This site on the HicA toxin, from a Dyadobacter toxin-antitoxin system, posed a problem of mixed chemistry. Oily and aromatic side chains lay among lysines, glutamates and glutamines, so a binder had to cover nonpolar surface without stranding polar groups. The binder was a nanobody, numbered here sequentially along its chain.

Target sequence: MKARKSKDIQKALQKQGFESFTEKDHHQLHYLVVDGKKQAIFTYVGKAPLSPELMDTLSGQLQLSEEKMAESFFSGRLNPEKYVGMLREKEIIG

Starting nanobody: DVQLQASGGGSVQAGGSLRLSCVASQNISRFMFLGWYRQVPGSQRERVALIAGDELFYAGSVEGRFTISRDNAKNSIYLQMNNLKPEDSAVYYCRALNRDSYWGQGTQVTVSS

The two are predicted to dock like this:
């Protein structure tokens, strides 16, 4: 995976329908939200840039198992309906 | 790679309770998602309950009646089912998911009115 800045990751997450939620310890969790409901897909994104190794970990948390799809997600080129459709096919979301 | 063995199903009258167990052959702490699904013949499989990290998610039809939990020391996932209704009758499957998905063999739950 290509290394990426936190702000670029957060932009990609927002485009795909993720929303940020601040926990008690001031950490931000990003949850996929569909039809106003938090889904069982979420990740933590800190302020530091992510190395290629950490981008692989993040991709796994987002169920982006194919590198082409993962790079499209983080570059902002992935159709959000395609991402949600993949999660429904995997039976992770309803 | 991972084997899941589901148990605890059975027959119970409406209003009753059952506790499903699912034992994994490997450490369950490595999985992002642990869950219970159910299927009635001729229907699509339904997600019933899911543990995702520290968060719990339930189907609306079971919320408040079912509780998913895990015990990492026993490599086990549980589903406590209270106030059972005939519409809860199904084969219940446990699942462990990271990049790959592993399913238990299923355990039958039958709720009679």
């Amino acid at each position: 995976m290509k290394a990426r800045k936190s702000k670029d990751i957060q932009k990609a997450l927002q485009k795909q329908g993720f929303e940020s939620f601040t926990e008690k310890d001031h950490h931000q969790l990003h949850y996929l939200v569909v039809d106003g409901k938090k889904q069982a897909i979420f990740t933590y994104v800190g302020k530091a840039p992510l190395s290629p190794e950490l981008m692989d970990t993040l991709s796994g948390q987002l169920q982006l198992s194919e590198e082409k799809m993962a790079e499209s997600f983080f570059s902002g080129r992935l159709n959000p309906e395609k991402y949600v459709g993949m999660l429904r096919e995997k039976e992770i979301i309803g | 790679d991972v084997q899941l063995q589901a148990s605890g199903g059975g027959s119970v009258q409406a209003g009753g309770s059952l506790r499903l167990s699912c034992v994994a052959s490997q450490n369950i702490s490595r999985f992002m998602f642990l869950g219970w699904y159910r299927q009635v013949p001729g229907s699509q499989r339904e997600r019933v309950a899911l543990i995702a990290g520290d968060e719990l998610f339930y189907a609306g039809s079971v919320e408040g009646r079912f509780t998913i939990s895990r015990d990492n020391a026993k490599n086990s996932i549980y589903l406590q089912m209270n106030n059972l209704k005939p519409e809860d009758s199904a084969v219940y499957y446990c699942r462990a998911l990271n990049r790959d998905s592993y399913w238990g063999q299923g355990t039958q739950v039958t709720v009679s009115s």

All structures and binding outcomes were computational predictions, and none was measured.

In the starting model, the binder's CDR2 lay against the target's Tyr31, Gln39, Ala40 and Phe42, while Phe33 of CDR1 reached Ala40, Ile41, Gln63 and Ile92. Framework residues Tyr37, Arg45 and Arg47 joined CDR3 around the target's Lys90, Glu91 and Ile92.

## Step 1: L50Y and F57N

Both mutations fell in CDR2, where Leu50 grazed the target's Ala40 and Ile92, and Phe57 rested on its Gln39 and Ala40. The pair was predicted to diminish binding and was dropped. No reliable pose emerged. Either a crowding tyrosine or the missing phenyl ring could have been responsible.

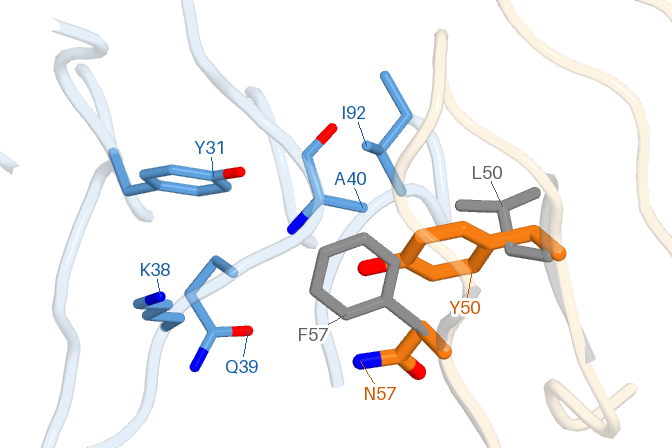
L50Y and F57N overlaid on the earlier pose near target Gln39, Ala40 and Ile92, with old side chains gray, new ones orange and target residues blue. Only one of the repeated predictions is pictured each time, with dashes for its possible hydrogen bonds; the text follows the consensus of the predictions, so the two can differ.

## Step 2: F57K

Lysine alone replaced the binder's Phe57, the ring over target Gln39 and Ala40. This variant was predicted to bind worse than the start, which was retained. Its placement was uncertain, but a flexible, charged chain probably covered this surface poorly.

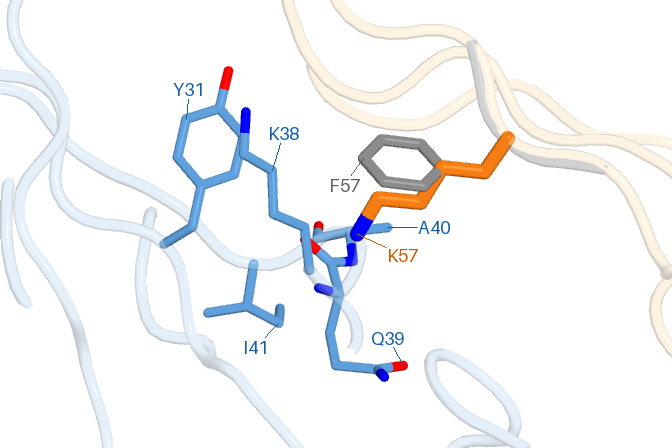
F57K overlaid on the earlier pose, near target Lys38, Gln39 and Ala40.

## Step 3: L56P

Leu56 of CDR2, which had no lasting contact with the target, became proline. The mutation was predicted to boost binding greatly, giving a new best design so far. Pro56 made no steady contact either, while the binder's Glu55 lost touch with target Phe42 and its Asn98 lost a backbone hydrogen bond to Gln63. The contacts did not explain the gain. Proline restricts the backbone and may have steadied the loop between Glu55 and Phe57.

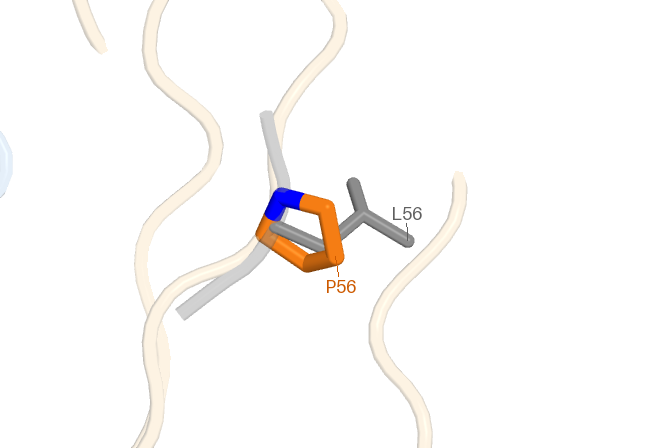
L56P, with no target residue close enough to draw.

## Step 4: N98E

In CDR3, Asn98 now only brushed the target's Gln63. Exchanging it for glutamate left predicted binding about the same, so asparagine stayed. Glu98 was just as peripheral, which suggested that the added charge had little to engage.

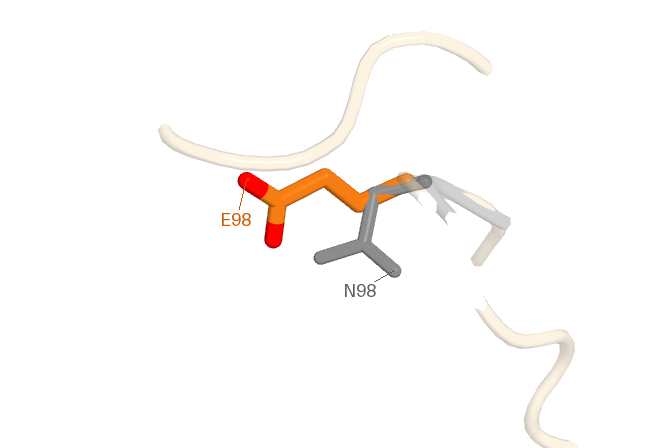
N98E, with no target residue within drawing range.

## Step 5: N98G

The same Asn98, at the fringe of target Gln63, was cut back to glycine. Predicted binding fell sharply, and the mutation was discarded. The complex could not be modelled reliably. Since glutamate had been tolerated, the likelier cause was glycine loosening CDR3 rather than the loss of a particular contact.

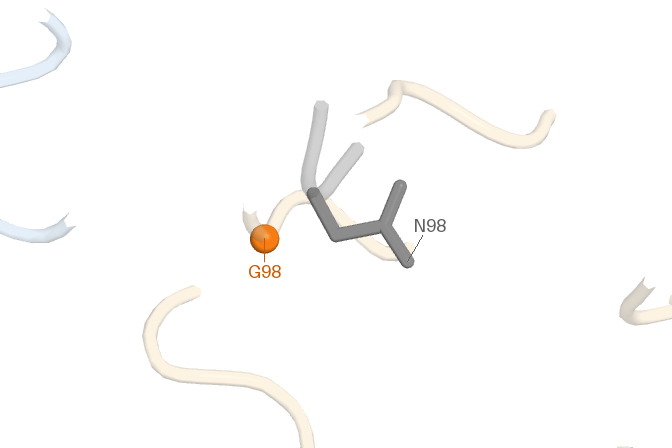
N98G, with no target residue near enough to show.

## Step 6: F57L

Leucine took the place of the binder's Phe57, which by now lay against target Gln39, Ala40 and Phe42. The variant was predicted to bind far worse and was set aside. It had no dependable pose. Because leucine is also oily, the result suggested that the size and flat face of the ring mattered.

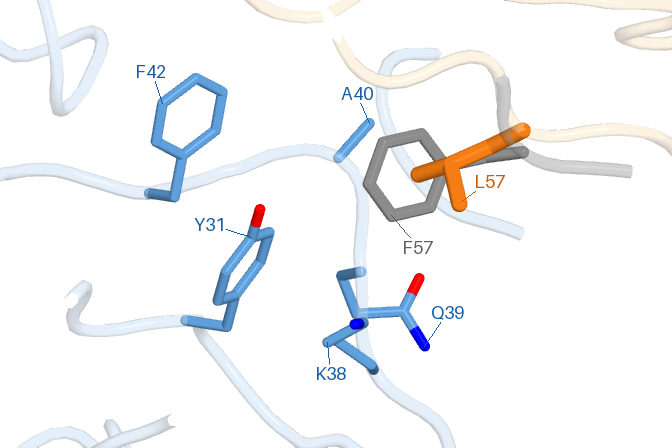
L57 in the F57L variant, beside target Gln39, Ala40 and Phe42.

## Step 7: L97E

Leu97 of CDR3, which leaned on the target's Ile92, was changed to glutamate. This was predicted to diminish binding severely, so leucine remained. No clear binding geometry was found. A carboxylate beside isoleucine would plausibly give up water with no polar partner in return.

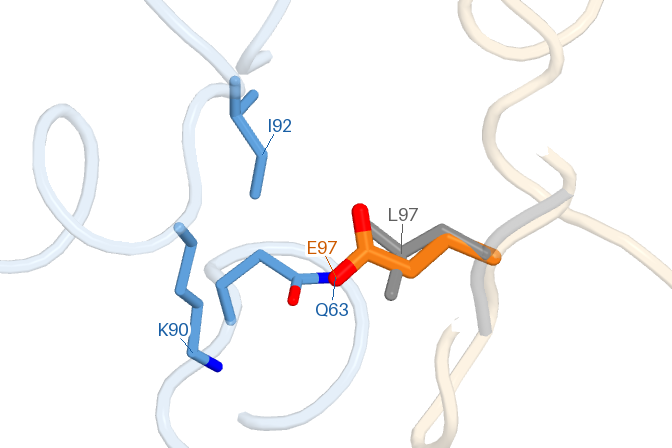
L97E overlaid on the earlier pose, near target Gln63, Lys90 and Ile92.

## Step 8: F57M and R95K

Methionine replaced the binder's Phe57 over target Gln39, Ala40 and Phe42. Lysine replaced Arg95 of CDR3, which hydrogen-bonded to the backbone of target Lys90 and Glu91. The double mutant was predicted to bind much worse and was not kept. Its pose was unresolved. Methionine lacks a ring and lysine lacks arginine's broad array of donors, so either could have been at fault.

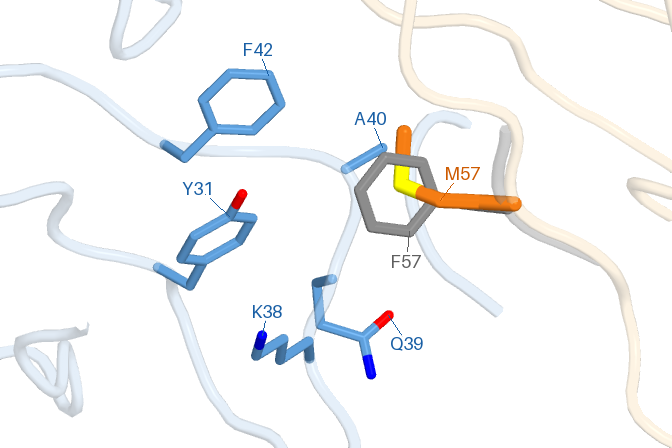
F57M overlaid on the earlier pose, near target Gln39, Ala40 and Phe42.

## Step 9: E55K

This mutation reversed the charge of Glu55 in CDR2, which lay against the target's Tyr31 and hydrogen-bonded to it. It was predicted to boost binding and joined L56P in the best design so far. Lys55 gave up the hydrogen bond but formed a salt bridge with target Glu23 and stretched along Tyr31 and Phe42. Lysine probably suited both features, with an amine for the acid and a hydrocarbon stem for the rings.

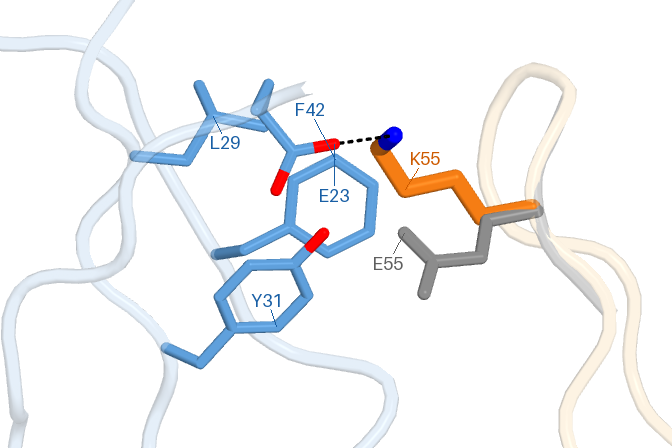
E55K among target Glu23, Leu29, Tyr31 and Phe42.

## Step 10: L34M

Leu34 of CDR1 had no persistent target contact and was changed to methionine. Binding was predicted to be essentially unchanged, and the mutation was not adopted. Met34 also stayed off the target. The binder's Leu50 gained contact with Ala40 as Ala52 lost it, and Phe33 drew away from Ile41 and Gln63, apparently with little net effect.

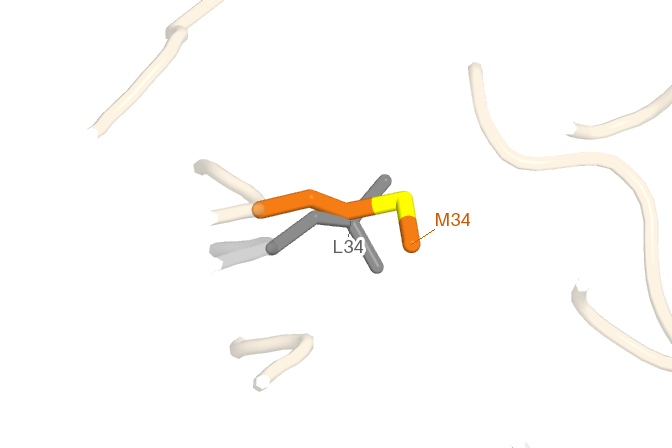
L34M, with no target residue close enough to appear.

## Step 11: L50S

Serine replaced the binder's Leu50, which sat against target Ile92. A large drop in binding was predicted, and Leu50 was retained. The variant did not settle into a trustworthy pose. A small polar residue may have left a gap beside that nonpolar side chain.

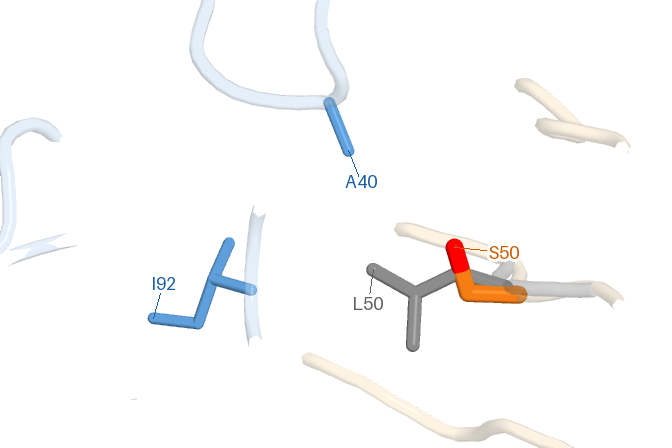
L50S overlaid on the earlier pose, near target Ala40 and Ile92.

## Step 12: K55I and F57A

The binder's Lys55, paired with target Glu23 and lying along Tyr31 and Phe42, became isoleucine. Its Phe57, spanning Tyr31, Gln39, Ala40 and Phe42, became alanine. Together they were predicted to diminish binding greatly, and neither was carried forward. No firm pose was obtained. Removing the charge and the ring at once probably stripped much of CDR2's grip, though their shares could not be separated.

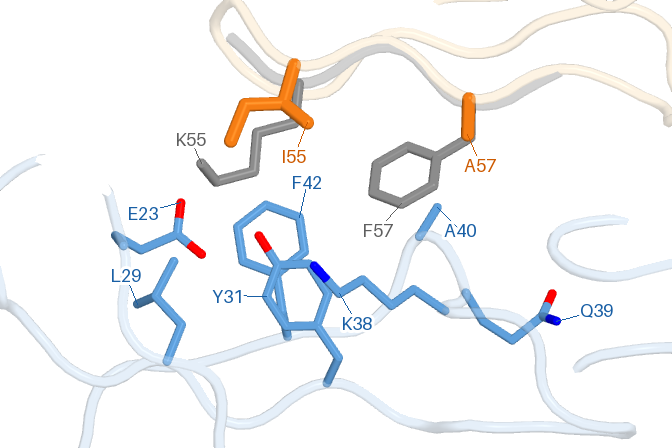
K55I and F57A overlaid on the earlier pose, near target Glu23, Tyr31, Ala40 and Phe42.

## Step 13: A52R and F57L

Arginine replaced Ala52 of CDR2, tucked against target Ala40 and Phe42, and leucine replaced Phe57, which touched those residues plus Tyr31 and Gln39. This design was predicted to bind far worse and was dropped.

The nanobody took up a different pose. Arg52 formed salt bridges with target Asp56 and Glu67 and hydrogen bonds to Ser59 and the backbone of Leu64 and Ser65, while Leu57 met Glu67. Arginine may have been too large for the original site, but F57L had already fared badly alone.

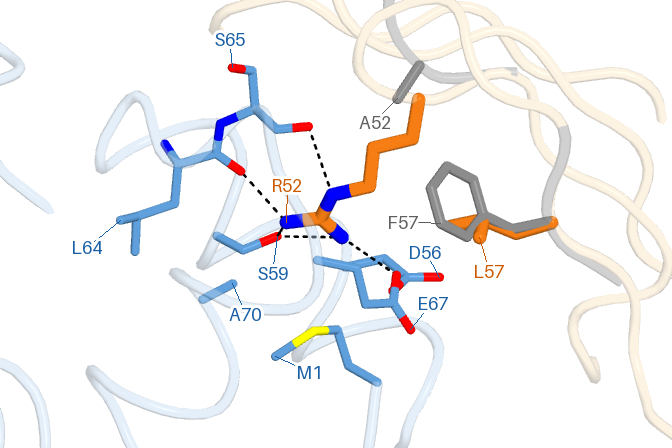
A52R and F57L, with the old binder overlaid on the new pose, near target Asp56, Ser59, Ser65 and Glu67.

## Step 14: F33W and L34M

In CDR1, tryptophan replaced Phe33, which touched target Ala40, Ile41, Gln63 and Ile92, and methionine replaced the noncontacting Leu34. The variant was predicted to bind better, and both mutations entered the best design so far.

Trp33 hydrogen-bonded to the backbone of Ala40 and lay against Ile41, Gln61 and Gln63, while Met34 remained off the target. The binder's Met32 moved from Gln61 to Phe42, Leu50 took over the Ala40 contact from Ala52, and Tyr58 gained a backbone hydrogen bond to Lys37. As L34M alone had been neutral, the gain probably came from the indole, which combines a broad ring with an NH donor.

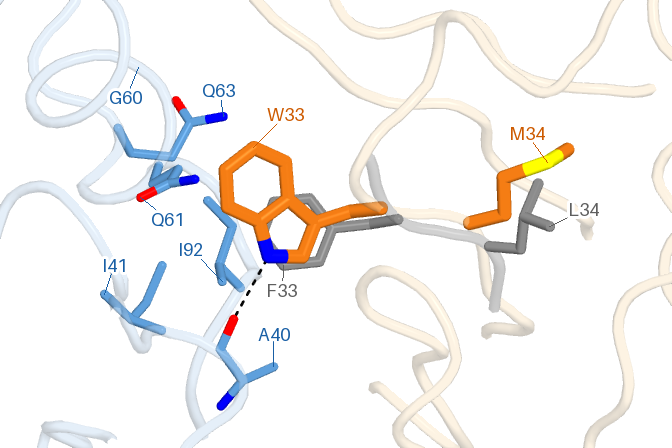
F33W and L34M, with target Ala40, Ile41, Gln61, Gln63 and Ile92.

## Step 15: W33Y

Tyrosine was tried in place of the binder's Trp33, which bonded to the target's Ala40 backbone and touched Ile41, Gln61 and Gln63. It was predicted to diminish binding steeply, so tryptophan stayed. Tyr33 kept Ile41 and Gln63 but hydrogen-bonded to the backbone of Gln61 instead. The binder's Lys55 gained contact with Leu29, and Phe57 lost Lys38. A ring with a donor was apparently not enough, and the donor's position likely mattered.

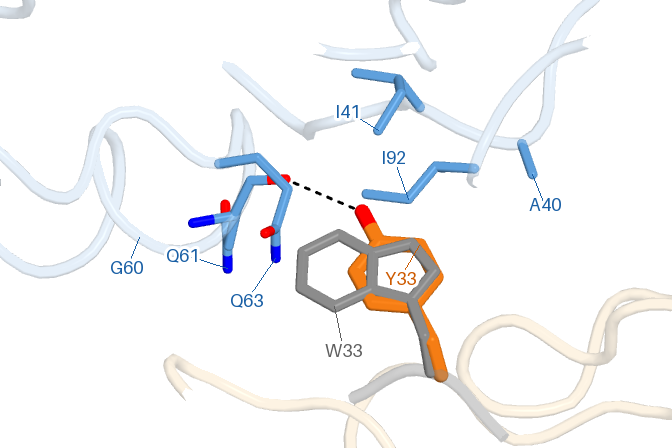
W33Y beside target Ala40, Ile41, Gln61 and Gln63.

## Step 16: R95F

The binder's Arg95, hydrogen-bonded to the backbone of target Lys90 and Glu91, became phenylalanine. The mutant was predicted to bind much worse and was discarded. Its position on the target was uncertain. A phenyl ring cannot donate those bonds and presumably left the carbonyls unpartnered.

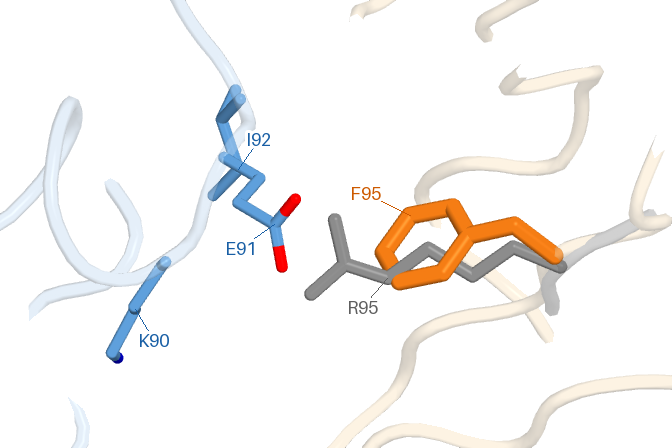
R95F overlaid on the earlier pose, near target Lys90, Glu91 and Ile92.

## Step 17: L50F

Phenylalanine replaced the binder's Leu50, which sat against target Ala40 and Ile92. This was predicted to diminish binding, and leucine was kept. Phe50 touched the same residues, while the binder's Arg47 gained contact with Ile92 and Ala52 with Ala40. These contacts did not account for the decline, though the rigid ring may have fitted less comfortably.

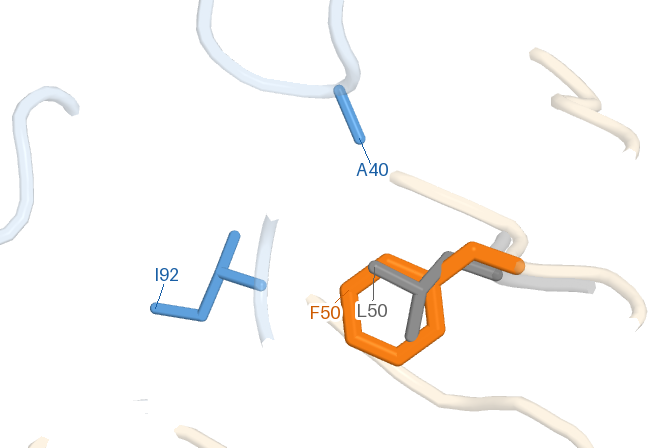
L50F beside target Ala40 and Ile92.

## What the predictions favored

The best design overall came from step 14 and carried F33W, L34M, E55K and L56P. It was predicted to bind far better than the start, with a confidently modelled interface.

Final nanobody: DVQLQASGGGSVQAGGSLRLSCVASQNISRFMWMGWYRQVPGSQRERVALIAGDKPFYAGSVEGRFTISRDNAKNSIYLQMNNLKPEDSAVYYCRALNRDSYWGQGTQVTVSS

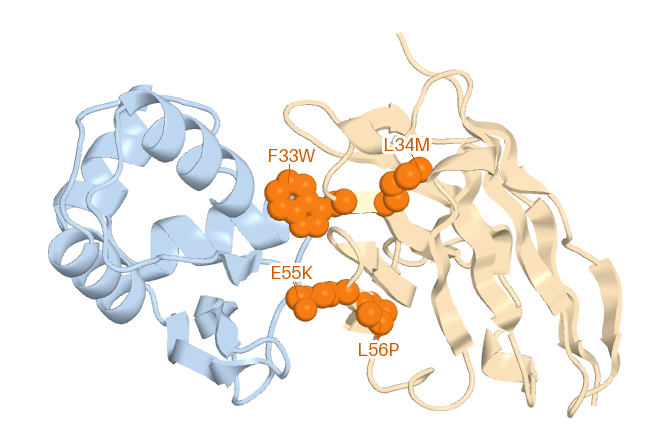
The whole final complex, with the target pale blue, the binder pale orange and side chains that differ from the start as orange spheres.

Around the target's Tyr31, Gln39, Ala40 and Phe42, the predictions favored phenylalanine at binder position 57, and every variant lacking it fared worse. They also favored Lys55 opposite target Glu23, proline at 56, and Trp33 with its donor on the target's Ala40 backbone.

Target Ile92 was best served by leucines at binder positions 50 and 97. The neighboring backbone called for donors, supplied by Arg95 and the untested framework residues Tyr37 and Arg47, while Arg45, also untested, paired with Glu91.

Methionine at 34 and glutamate at 98 were tolerated. The predictions argued against tyrosine at 33, serine or phenylalanine at 50, phenylalanine at 95, glutamate at 97 and glycine at 98. Arginine at 52 and lysine at 95 remained suspect, having been tried only alongside a change at 57.